Q: What is the target, and where is the site?

A: It is a Helicobacter regulatory protein of the RNA polymerase-binding Spx/MgsR family. The site spans helices and loops, mixing hydrophobic and charged residues.

Q: Here is the target: MIKIYGIKNCNSMKKAFVFLDNLGIKYEFVDFKKCVISKEFVEKIINLRSIESVVNTKGTTFRKLKDFGLFGDLSGVNAEIIASNPALIKRPLIVKFSKDCNLDSIESVFIGLNEMEKLKA

And the starting binder, a nanobody: QVQLVESGGGLVQAGGSLRLSCAVSGRTFNIIRMGWFRQAPGKEREFVATILRRSDTALYADSVKGRFTISRDTAKNMVFLQMNSLKIEDTALYYCAVDGYDLDDDSSESSPIVYWGQGTQVTVSS

This is the structural model for those sequences.
């Protein structure tokens, strides 16, 4: 089971959907603006990858929240902040589950368009 | 429609306390932050405090740290500001604010929409 997370109709997500469709990969889209993601989910993703891999430090959301004073730099960003502000997550976020879509069944995590080639393997 | 209604303002002597409340009505699918801002006569609106809707993570302006406490009741969609050790310079119109996403927003816009209350007056006398 593959879930792809992001913001509906952004350019990177449109490209990601085309890529998955061309490979015949079945997936479920999860819209950050309409769904709640848990702190525990974010912690698991960070543990499997890294905070640097997950957080988009070049986006407007990161800058706005930094300017607001929610954190000073990336070292002040934690899973709680990310789960409450999922636009901080690089898009697309692609999670492969082995069985059910629970945290213990996460097999692999792909972040950004540049990692989607790995799905061909 | 999202509406914010503040209450709890009034006249209080310096050193006193007030508790502000804000009720959020209508529907916002994913509220991210709830908070308080204030505007003193002749000054720009300034940040006071915010809290994340889904955690106890809170942020305060330096001028209120240690004196003000923000809290929330997620089940009732309410946010509160406990103001202790009030000073004359705390006199202002206090605004409740939230940001979030509408349920029907299918756009590519990643920035949440900010909603504001009409404000409640706090006046601190000597």
């Amino acid at each position: 089971m593959i879930k792809i997370y992001g913001i509906k109709n952004c350019n990177s997500m449109k490209k990601a959907f085309v890529f998955l469709d061309n490979l015949g990969i079945k997936y479920e889209f999860v819209d950050f603006k309409k769904c709640v993601i848990s702190k525990e989910f974010v912690e698991k993703i960070i543990n499997l990858r890294s905070i640097e891999s997950v957080v988009n430090t070049k986006g407007t959301t990161f800058r706005k929240l930094k300017d607001f004073g929610l954190f000073g730099d990336l070292s002040g960003v934690n899973a709680e902040i990310i789960a409450s502000n999922p636009a901080l997550i690089k898009r697309p976020l692609i999670v492969k589950f082995s069985k059910d879509c629970n945290l213990d069944s996460i097999e692999s995590v792909f972040i950004g368009l540049n990692e989607m080639e790995k799905l061909k393997a | 429609q999202v509406q914010l209604v503040e209450s709890g303002g009034g006249l209080v002597q310096a050193g006193g306390s007030l508790r502000l409340s804000c009720a959020v009505s209508g529907r916002t699918f994913n509220i991210i932050r709830m908070g308080w801002f204030r505007q003193a006569p002749g000054k720009e609106r300034e940040f006071v405090a915010t809290i994340l809707r889904r955690s106890d993570t809170a942020l305060y302006a330096d001028s209120v740290k240690g004196r003000f406490t923000i809290s929330r009741d997620t089940a009732k969609n309410m946010v509160f500001l406990q103001m202790n050790s009030l000073k004359i310079e705390d006199t202002a119109l206090y605004y409740c604010a939230v940001d979030g996403y509408d349920l029907d927003d299918d756009s590519s816009e990643s920035s949440p929409i900010v909603y504001w209350g009409q404000g409640t007056q706090v006046t601190v006398s000597s």

How should I read the results?

A: All structures and outcomes are computed, and none is measured. Numbering is sequential along each chain, not an antibody scheme. Edited residues are the binder's; their contact partners are the target's. Each candidate is built on and compared with the reference, the best design so far.

Q: The start has no reliable pose, so no contacts to go on. Classify Asp106Trp + Ser108Met, in CDR3, as affinity-enhancing, affinity-reducing or neutral.

A: Affinity-reducing, as predicted. There is still no dependable pose to explain why.

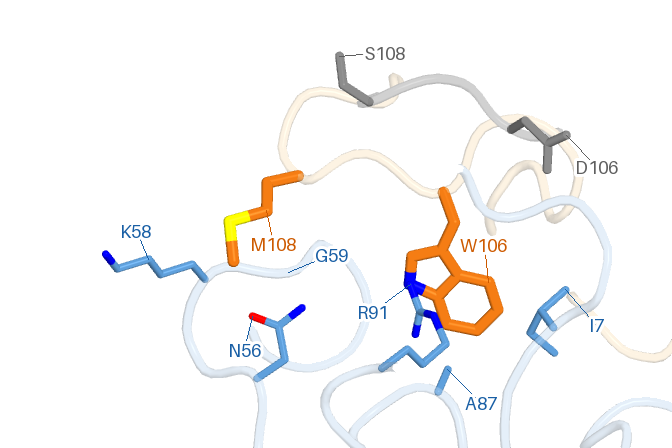
Asp106Trp + Ser108Met near target Ile7 and Arg91, old binder overlaid on the new pose, with old side chains gray, new orange and target residues blue. The close-ups each come from a single predicted structure, whose polar contacts are dashed; the discussion ignores those that don't recur across predictions.

Q: Should I expect Arg33Asn + Tyr101Trp, in CDR1 and CDR3, to change binding?

A: Yes, for the better, in the prediction; this becomes the reference. A pose emerges: Asn33 rests against Phe68 and hydrogen-bonds to Asn85, while Trp101 nestles among Ile7, Phe32, Lys33, Pro86 and Ala87. The larger ring plausibly suits that mostly nonpolar patch, though either edit could be responsible.

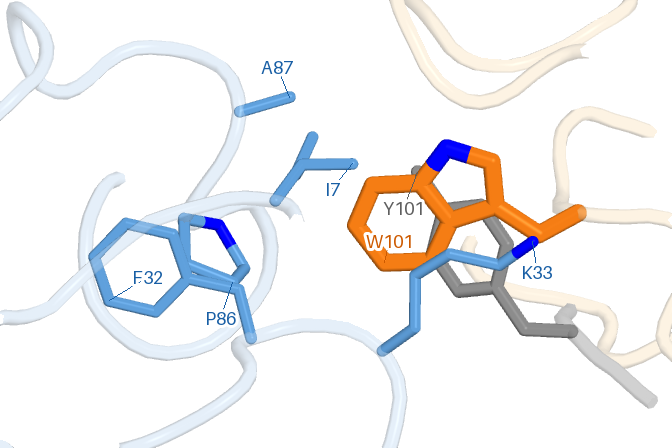
Tyr101Trp among target Ile7, Phe32, Lys33, Pro86 and Ala87.

Q: In CDR2, Thr50 contacts Phe68 and Leu70, and Ser55 hydrogen-bonds to Glu80; Asp106's backbone bonds to Asn9. Categorise Thr50Lys + Ser55Asn + Asp106Thr.

A: Strongly affinity-reducing, as modelled. The pose becomes uncertain, perhaps because lysine brings charge against hydrophobic residues.

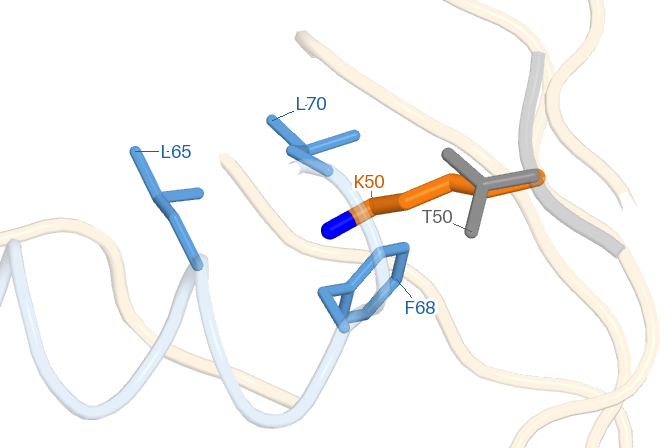
Thr50Lys, overlaid on the earlier pose, near target Phe68 and Leu70.

Q: Ile32 touches Asn85, Thr57 hydrogen-bonds to Glu80, and Asp99 lies against Phe68. Is Ile32Met + Thr57Ser + Asp99Pro likely to gain or lose affinity?

A: It is predicted to lose a great deal. No clear pose remains; proline may distort CDR3.

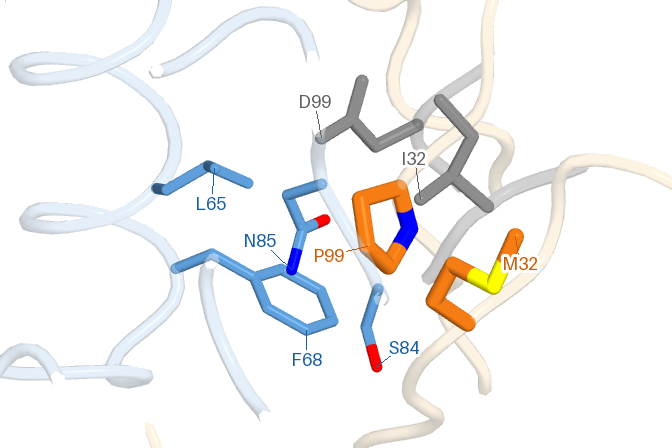
Asp99Pro + Ile32Met near target Phe68 and Asn85.

Q: Gly35 grazes Phe68, and Leu52 contacts Leu70 and Glu80. Does Gly35Arg + Leu52Pro favour binding or disfavour it?

A: Disfavours it, in the model, leaving the placement unsure. Arginine may crowd Phe68, or proline may bend CDR2.

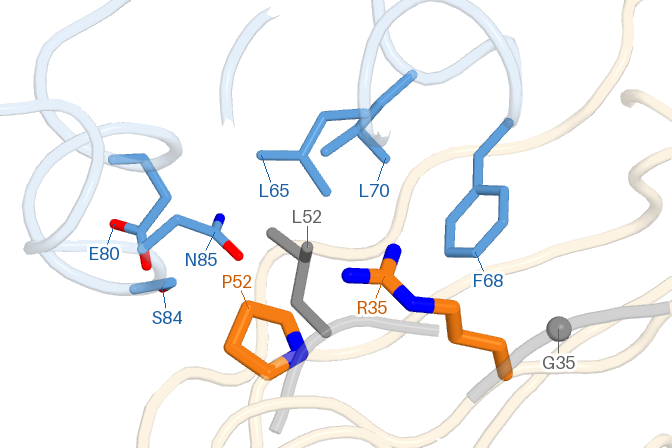
Leu52Pro + Gly35Arg near target Phe68, Leu70 and Glu80.

Q: In CDR3, Val98 brushes Phe68 and Asp105 brushes Lys33. Does Val98Glu + Asp105Trp tend to improve or spoil binding?

A: It tends to spoil predicted binding. The pose is no longer reliable, which such light contacts hardly explain.

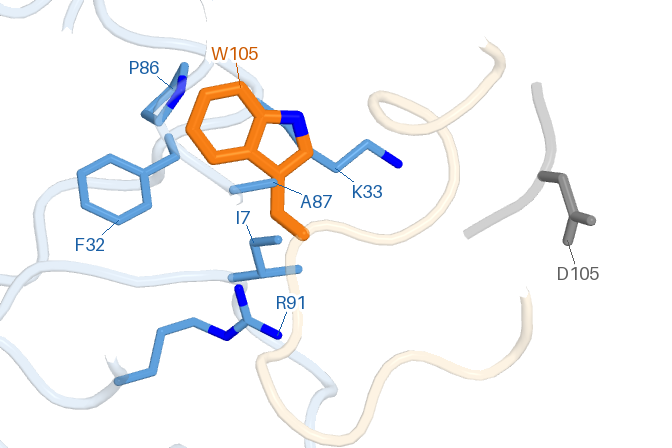
Asp105Trp, overlaid on the earlier pose, near target Phe32 and Lys33.

Q: Asn30 in CDR1 just reaches Lys33; Ser111 in CDR3 skims Thr60, Thr61 and Lys64. How would you classify Asn30Arg + Ser111Asp?

A: Affinity-enhancing, by prediction, and the new reference. Arg30 hydrogen-bonds to the backbone of Phe32 and Lys33. Asp111 hydrogen-bonds to Thr60 and forms a salt bridge with Arg91. Turning glancing contacts into polar bonds probably outweighs binder Arg54's lost packing against Val36.

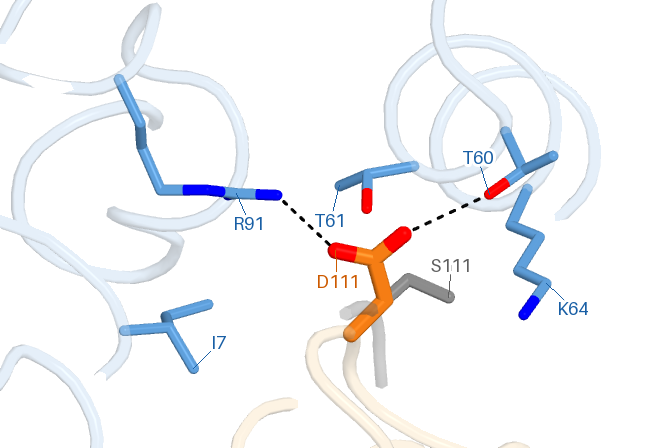
Ser111Asp near target Thr60 and Arg91.

Q: Thr50 now bonds to Phe68's backbone as well as packing there, and Leu103 touches Lys33. Should Thr50Asp + Leu103His leave binding intact or change it?

A: Change it, much for the worse, as computed. No trustworthy pose survives; burying a carboxylate beside Phe68 and Leu70 is probably costly.

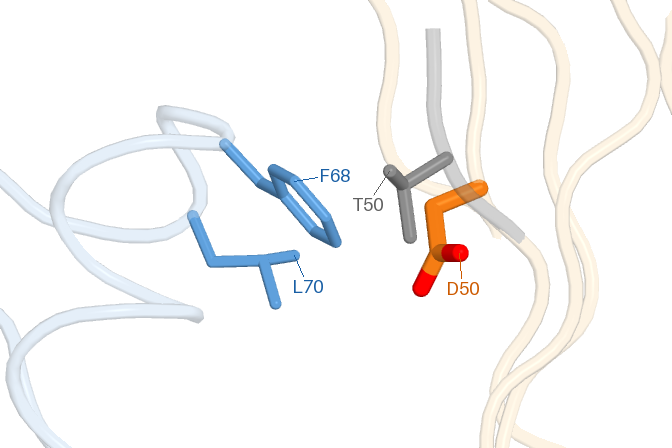
Thr50Asp beside target Phe68 and Leu70.

Q: Arg30 holds the backbone of Phe32 and Lys33, and Ser110 touches Cys10. Categorise Arg30Phe + Ser110Leu.

A: Predicted to be strongly affinity-reducing. Leu110 still meets Cys10, but Phe30 makes no lasting contact. The likely cause is that its ring cannot replace arginine's hydrogen bonds.

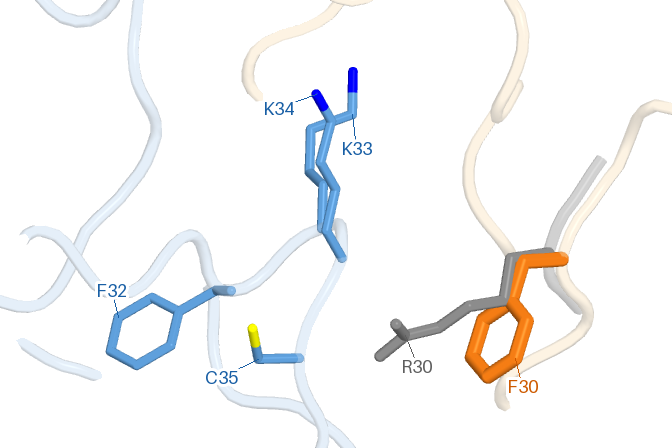
Arg30Phe near target Phe32 and Lys33.

Q: Val98 still grazes Phe68, and Leu103 leans on Lys33. Assess Val98Pro + Leu103Phe: gain or loss?

A: A large predicted loss of affinity. The pose becomes doubtful, possibly because proline disrupts the strand entering CDR3.

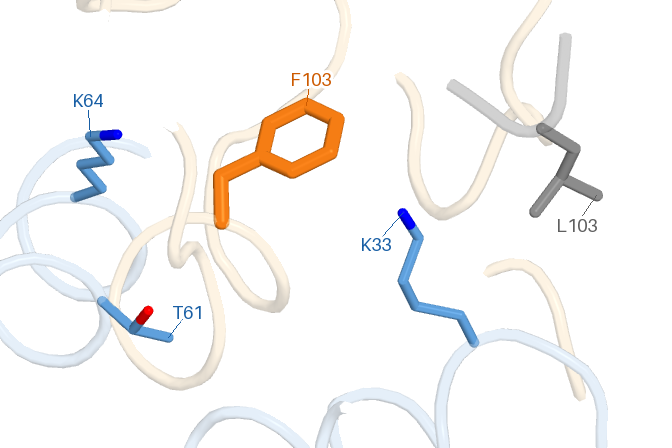
Leu103Phe, overlaid on the earlier pose, near target Lys33, Thr61 and Lys64.

Q: Arg54 in CDR2 hydrogen-bonds to the backbone of Ile37 and Ala83; Asp111 engages Thr60 and Arg91. Does Arg54Tyr + Asp111Ser favour binding?

A: It disfavours it, as modelled. Tyr54 lies against Val36, while Ser111 touches Thr61 and bonds to Lys64. These seem poor replacements for the backbone bonds and salt bridge.

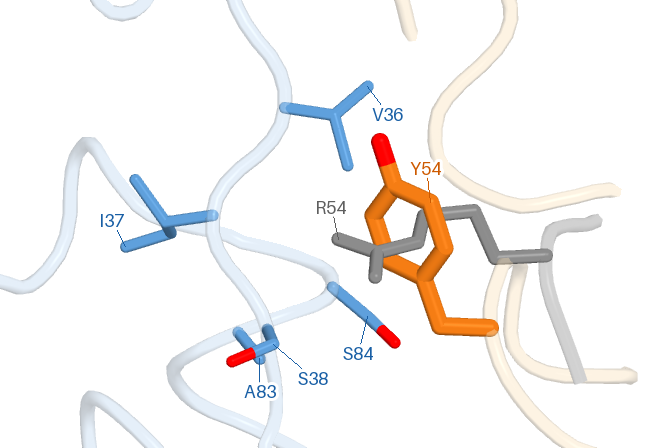
Arg54Tyr near target Val36, Ile37 and Ala83.

Q: With Arg54 bonded as before and Asp99 against Phe68, does Arg54Ile + Asp99Glu improve or spoil binding?

A: It is expected to spoil it. Ile54 contacts Ala83 and Ser84, Glu99 only skims Leu65, Phe68 and Asn85, and binder Thr50 loses its hydrogen bond. Both replacements for Arg54 forfeit its backbone bonds, suggesting these matter.

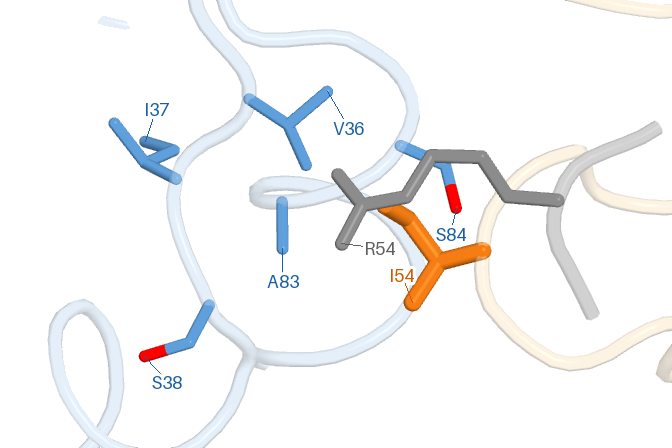
Arg54Ile near target Ile37, Ala83 and Ser84.

Q: Arg53 has no persistent contact, and Ser107's backbone bonds to Asn9. Classify Arg53Trp + Ser107Gly.

A: Strongly affinity-enhancing in the prediction, so it becomes the reference. The edited residues' contacts don't explain this: Trp53 has no stable partner, and Gly107 merely brushes Asn9. Elsewhere, binder Asp99 gains a salt bridge with Lys64 and binder Arg54 regains Val36, so the loops may settle differently.

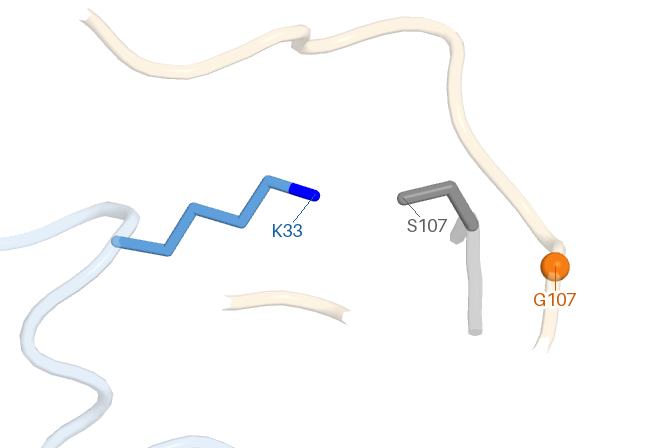
Ser107Gly with target Lys33.

Q: Neither Asp104 nor Glu109 in CDR3 consistently touches the target. Should I expect Asp104Glu + Glu109Asp to change binding?

A: Predicted binding stays about the same, and the reference stands. Both keep their charge and still lack partners, which probably explains it.

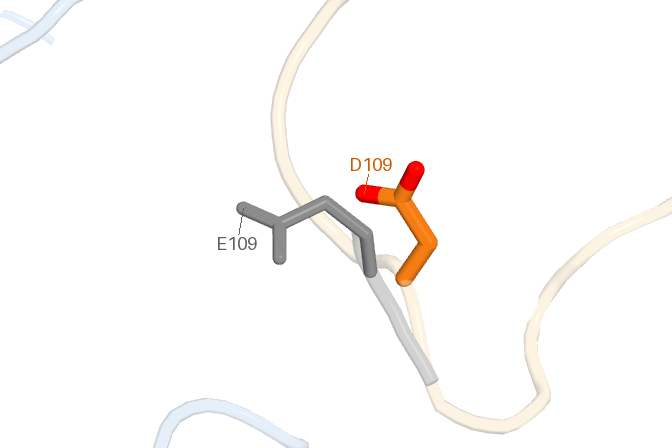
Glu109Asp, with no target residue close enough to draw.

Q: Thr57 bonds to Glu80; Asp99 pairs with Lys64 and touches Phe68. Categorise Thr57Arg + Asp99Trp.

A: Strongly affinity-reducing, as computed. Arg57 forms a salt bridge with Glu80, and Trp99 contacts Thr61, Lys64, Leu65 and Phe68. But the Lys64 salt bridge goes, and binder Val114 and Phe37 lose packing. The bulky ring may displace its neighbours.

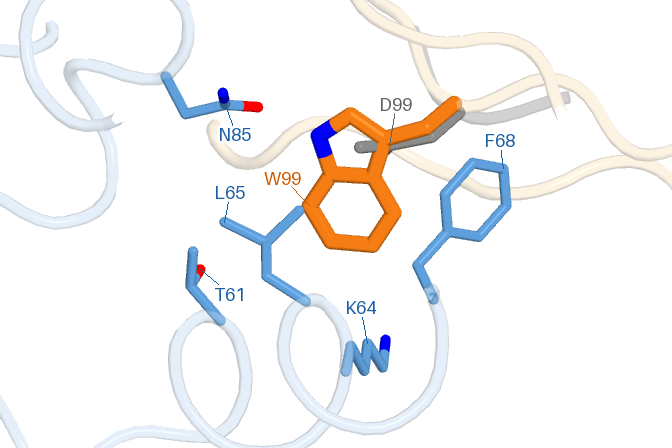
Asp99Trp near target Lys64, Leu65 and Phe68.

Q: Ile32 grazes Ser84 and Asn85, Thr50 bonds to Phe68's backbone, and Asp105 brushes Lys33. Is Ile32Val + Thr50Ile + Asp105Ser likely to gain or lose affinity?

A: Likely to lose it, by prediction. Val32 meets Asn85, and Ser105 still brushes Lys33. Ile50 keeps the packing against Phe68 and Leu70 but lacks threonine's hydrogen-bonding hydroxyl, a plausible cause.

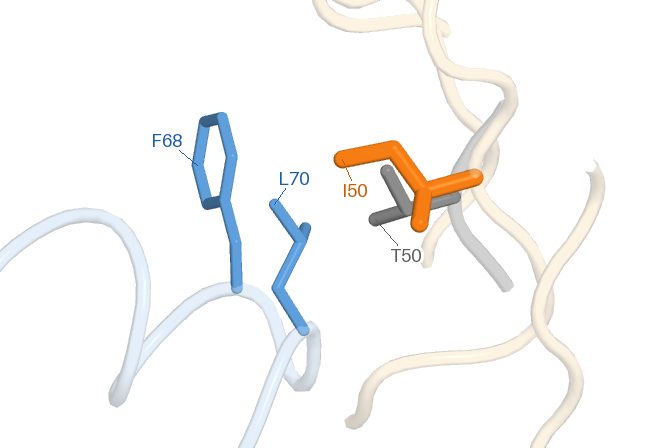
Thr50Ile beside target Phe68 and Leu70.

Q: Ile32 sits as before, Ser55 bonds to Glu80, and Asp56 has no regular partner. Does Ile32Leu + Ser55Thr + Asp56Gly favour binding or disfavour it?

A: Favours it, as modelled, and the edits are kept. Leu32 and Gly56 add no contacts, but Thr55 keeps the hydrogen bond and now packs against Glu80, as do binder Leu52 and Thr57. The extra methyl may help, as may removing a negative charge from the loop facing Glu80.

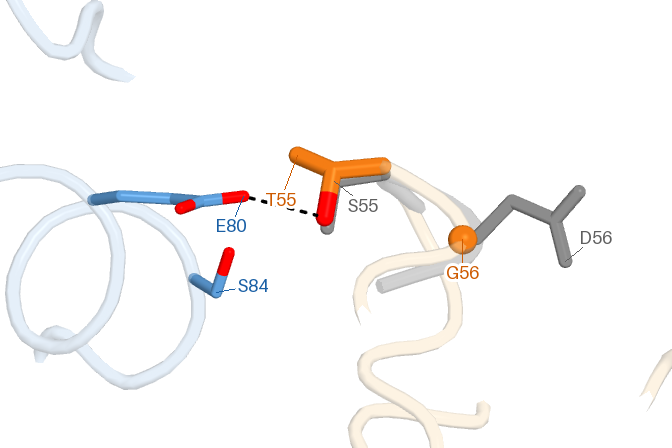
Ser55Thr + Asp56Gly near target Glu80 and Ser84.

Q: Which design is best overall?

A: The one carrying Asn30Arg + Ile32Leu + Arg33Asn + Arg53Trp + Ser55Thr + Asp56Gly + Tyr101Trp + Ser107Gly + Ser111Asp. It is predicted to bind far better than the start, with a confidently modelled interface.

Its sequence is: QVQLVESGGGLVQAGGSLRLSCAVSGRTFRILNMGWFRQAPGKEREFVATILWRTGTALYADSVKGRFTISRDTAKNMVFLQMNSLKIEDTALYYCAVDGWDLDDDGSESDPIVYWGQGTQVTVSS

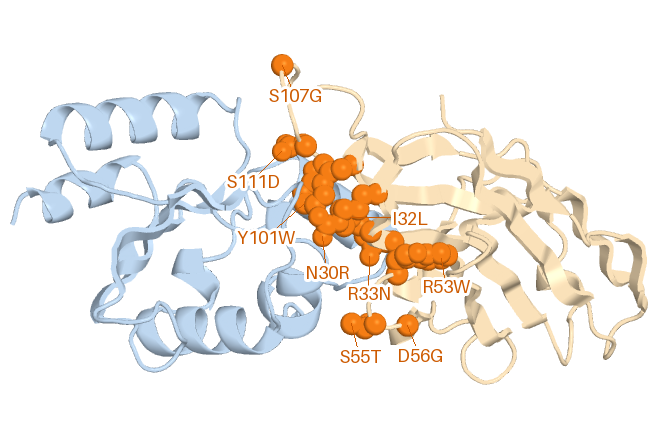
The final complex, target pale blue and binder pale orange, with side chains that differ from the start as orange spheres.

Q: What does this target want from a binder?

A: The predictions favour close packing around target Phe68 and Leu70, supplied by binder framework residues Phe37 and Phe47 with Asn33, Thr50, Leu52, Leu59, Ala97 and Val114. Position 50 seems to need a small, uncharged hydrogen-bond donor, and position 101 suits a large aromatic against target Phe32, Lys33 and Pro86.

Around these, they favour polar partners: arginines at binder positions 30 and 54 for the target's backbone, threonines at 55 and 57 for Glu80, and aspartates at 99 and 111 for Lys64 and Arg91.

They disfavour candidates with charge at 50, a larger residue at 99, proline at 52, 98 or 99, or either arginine replaced. Since the edits always come in groups, each single-position preference remains an inference.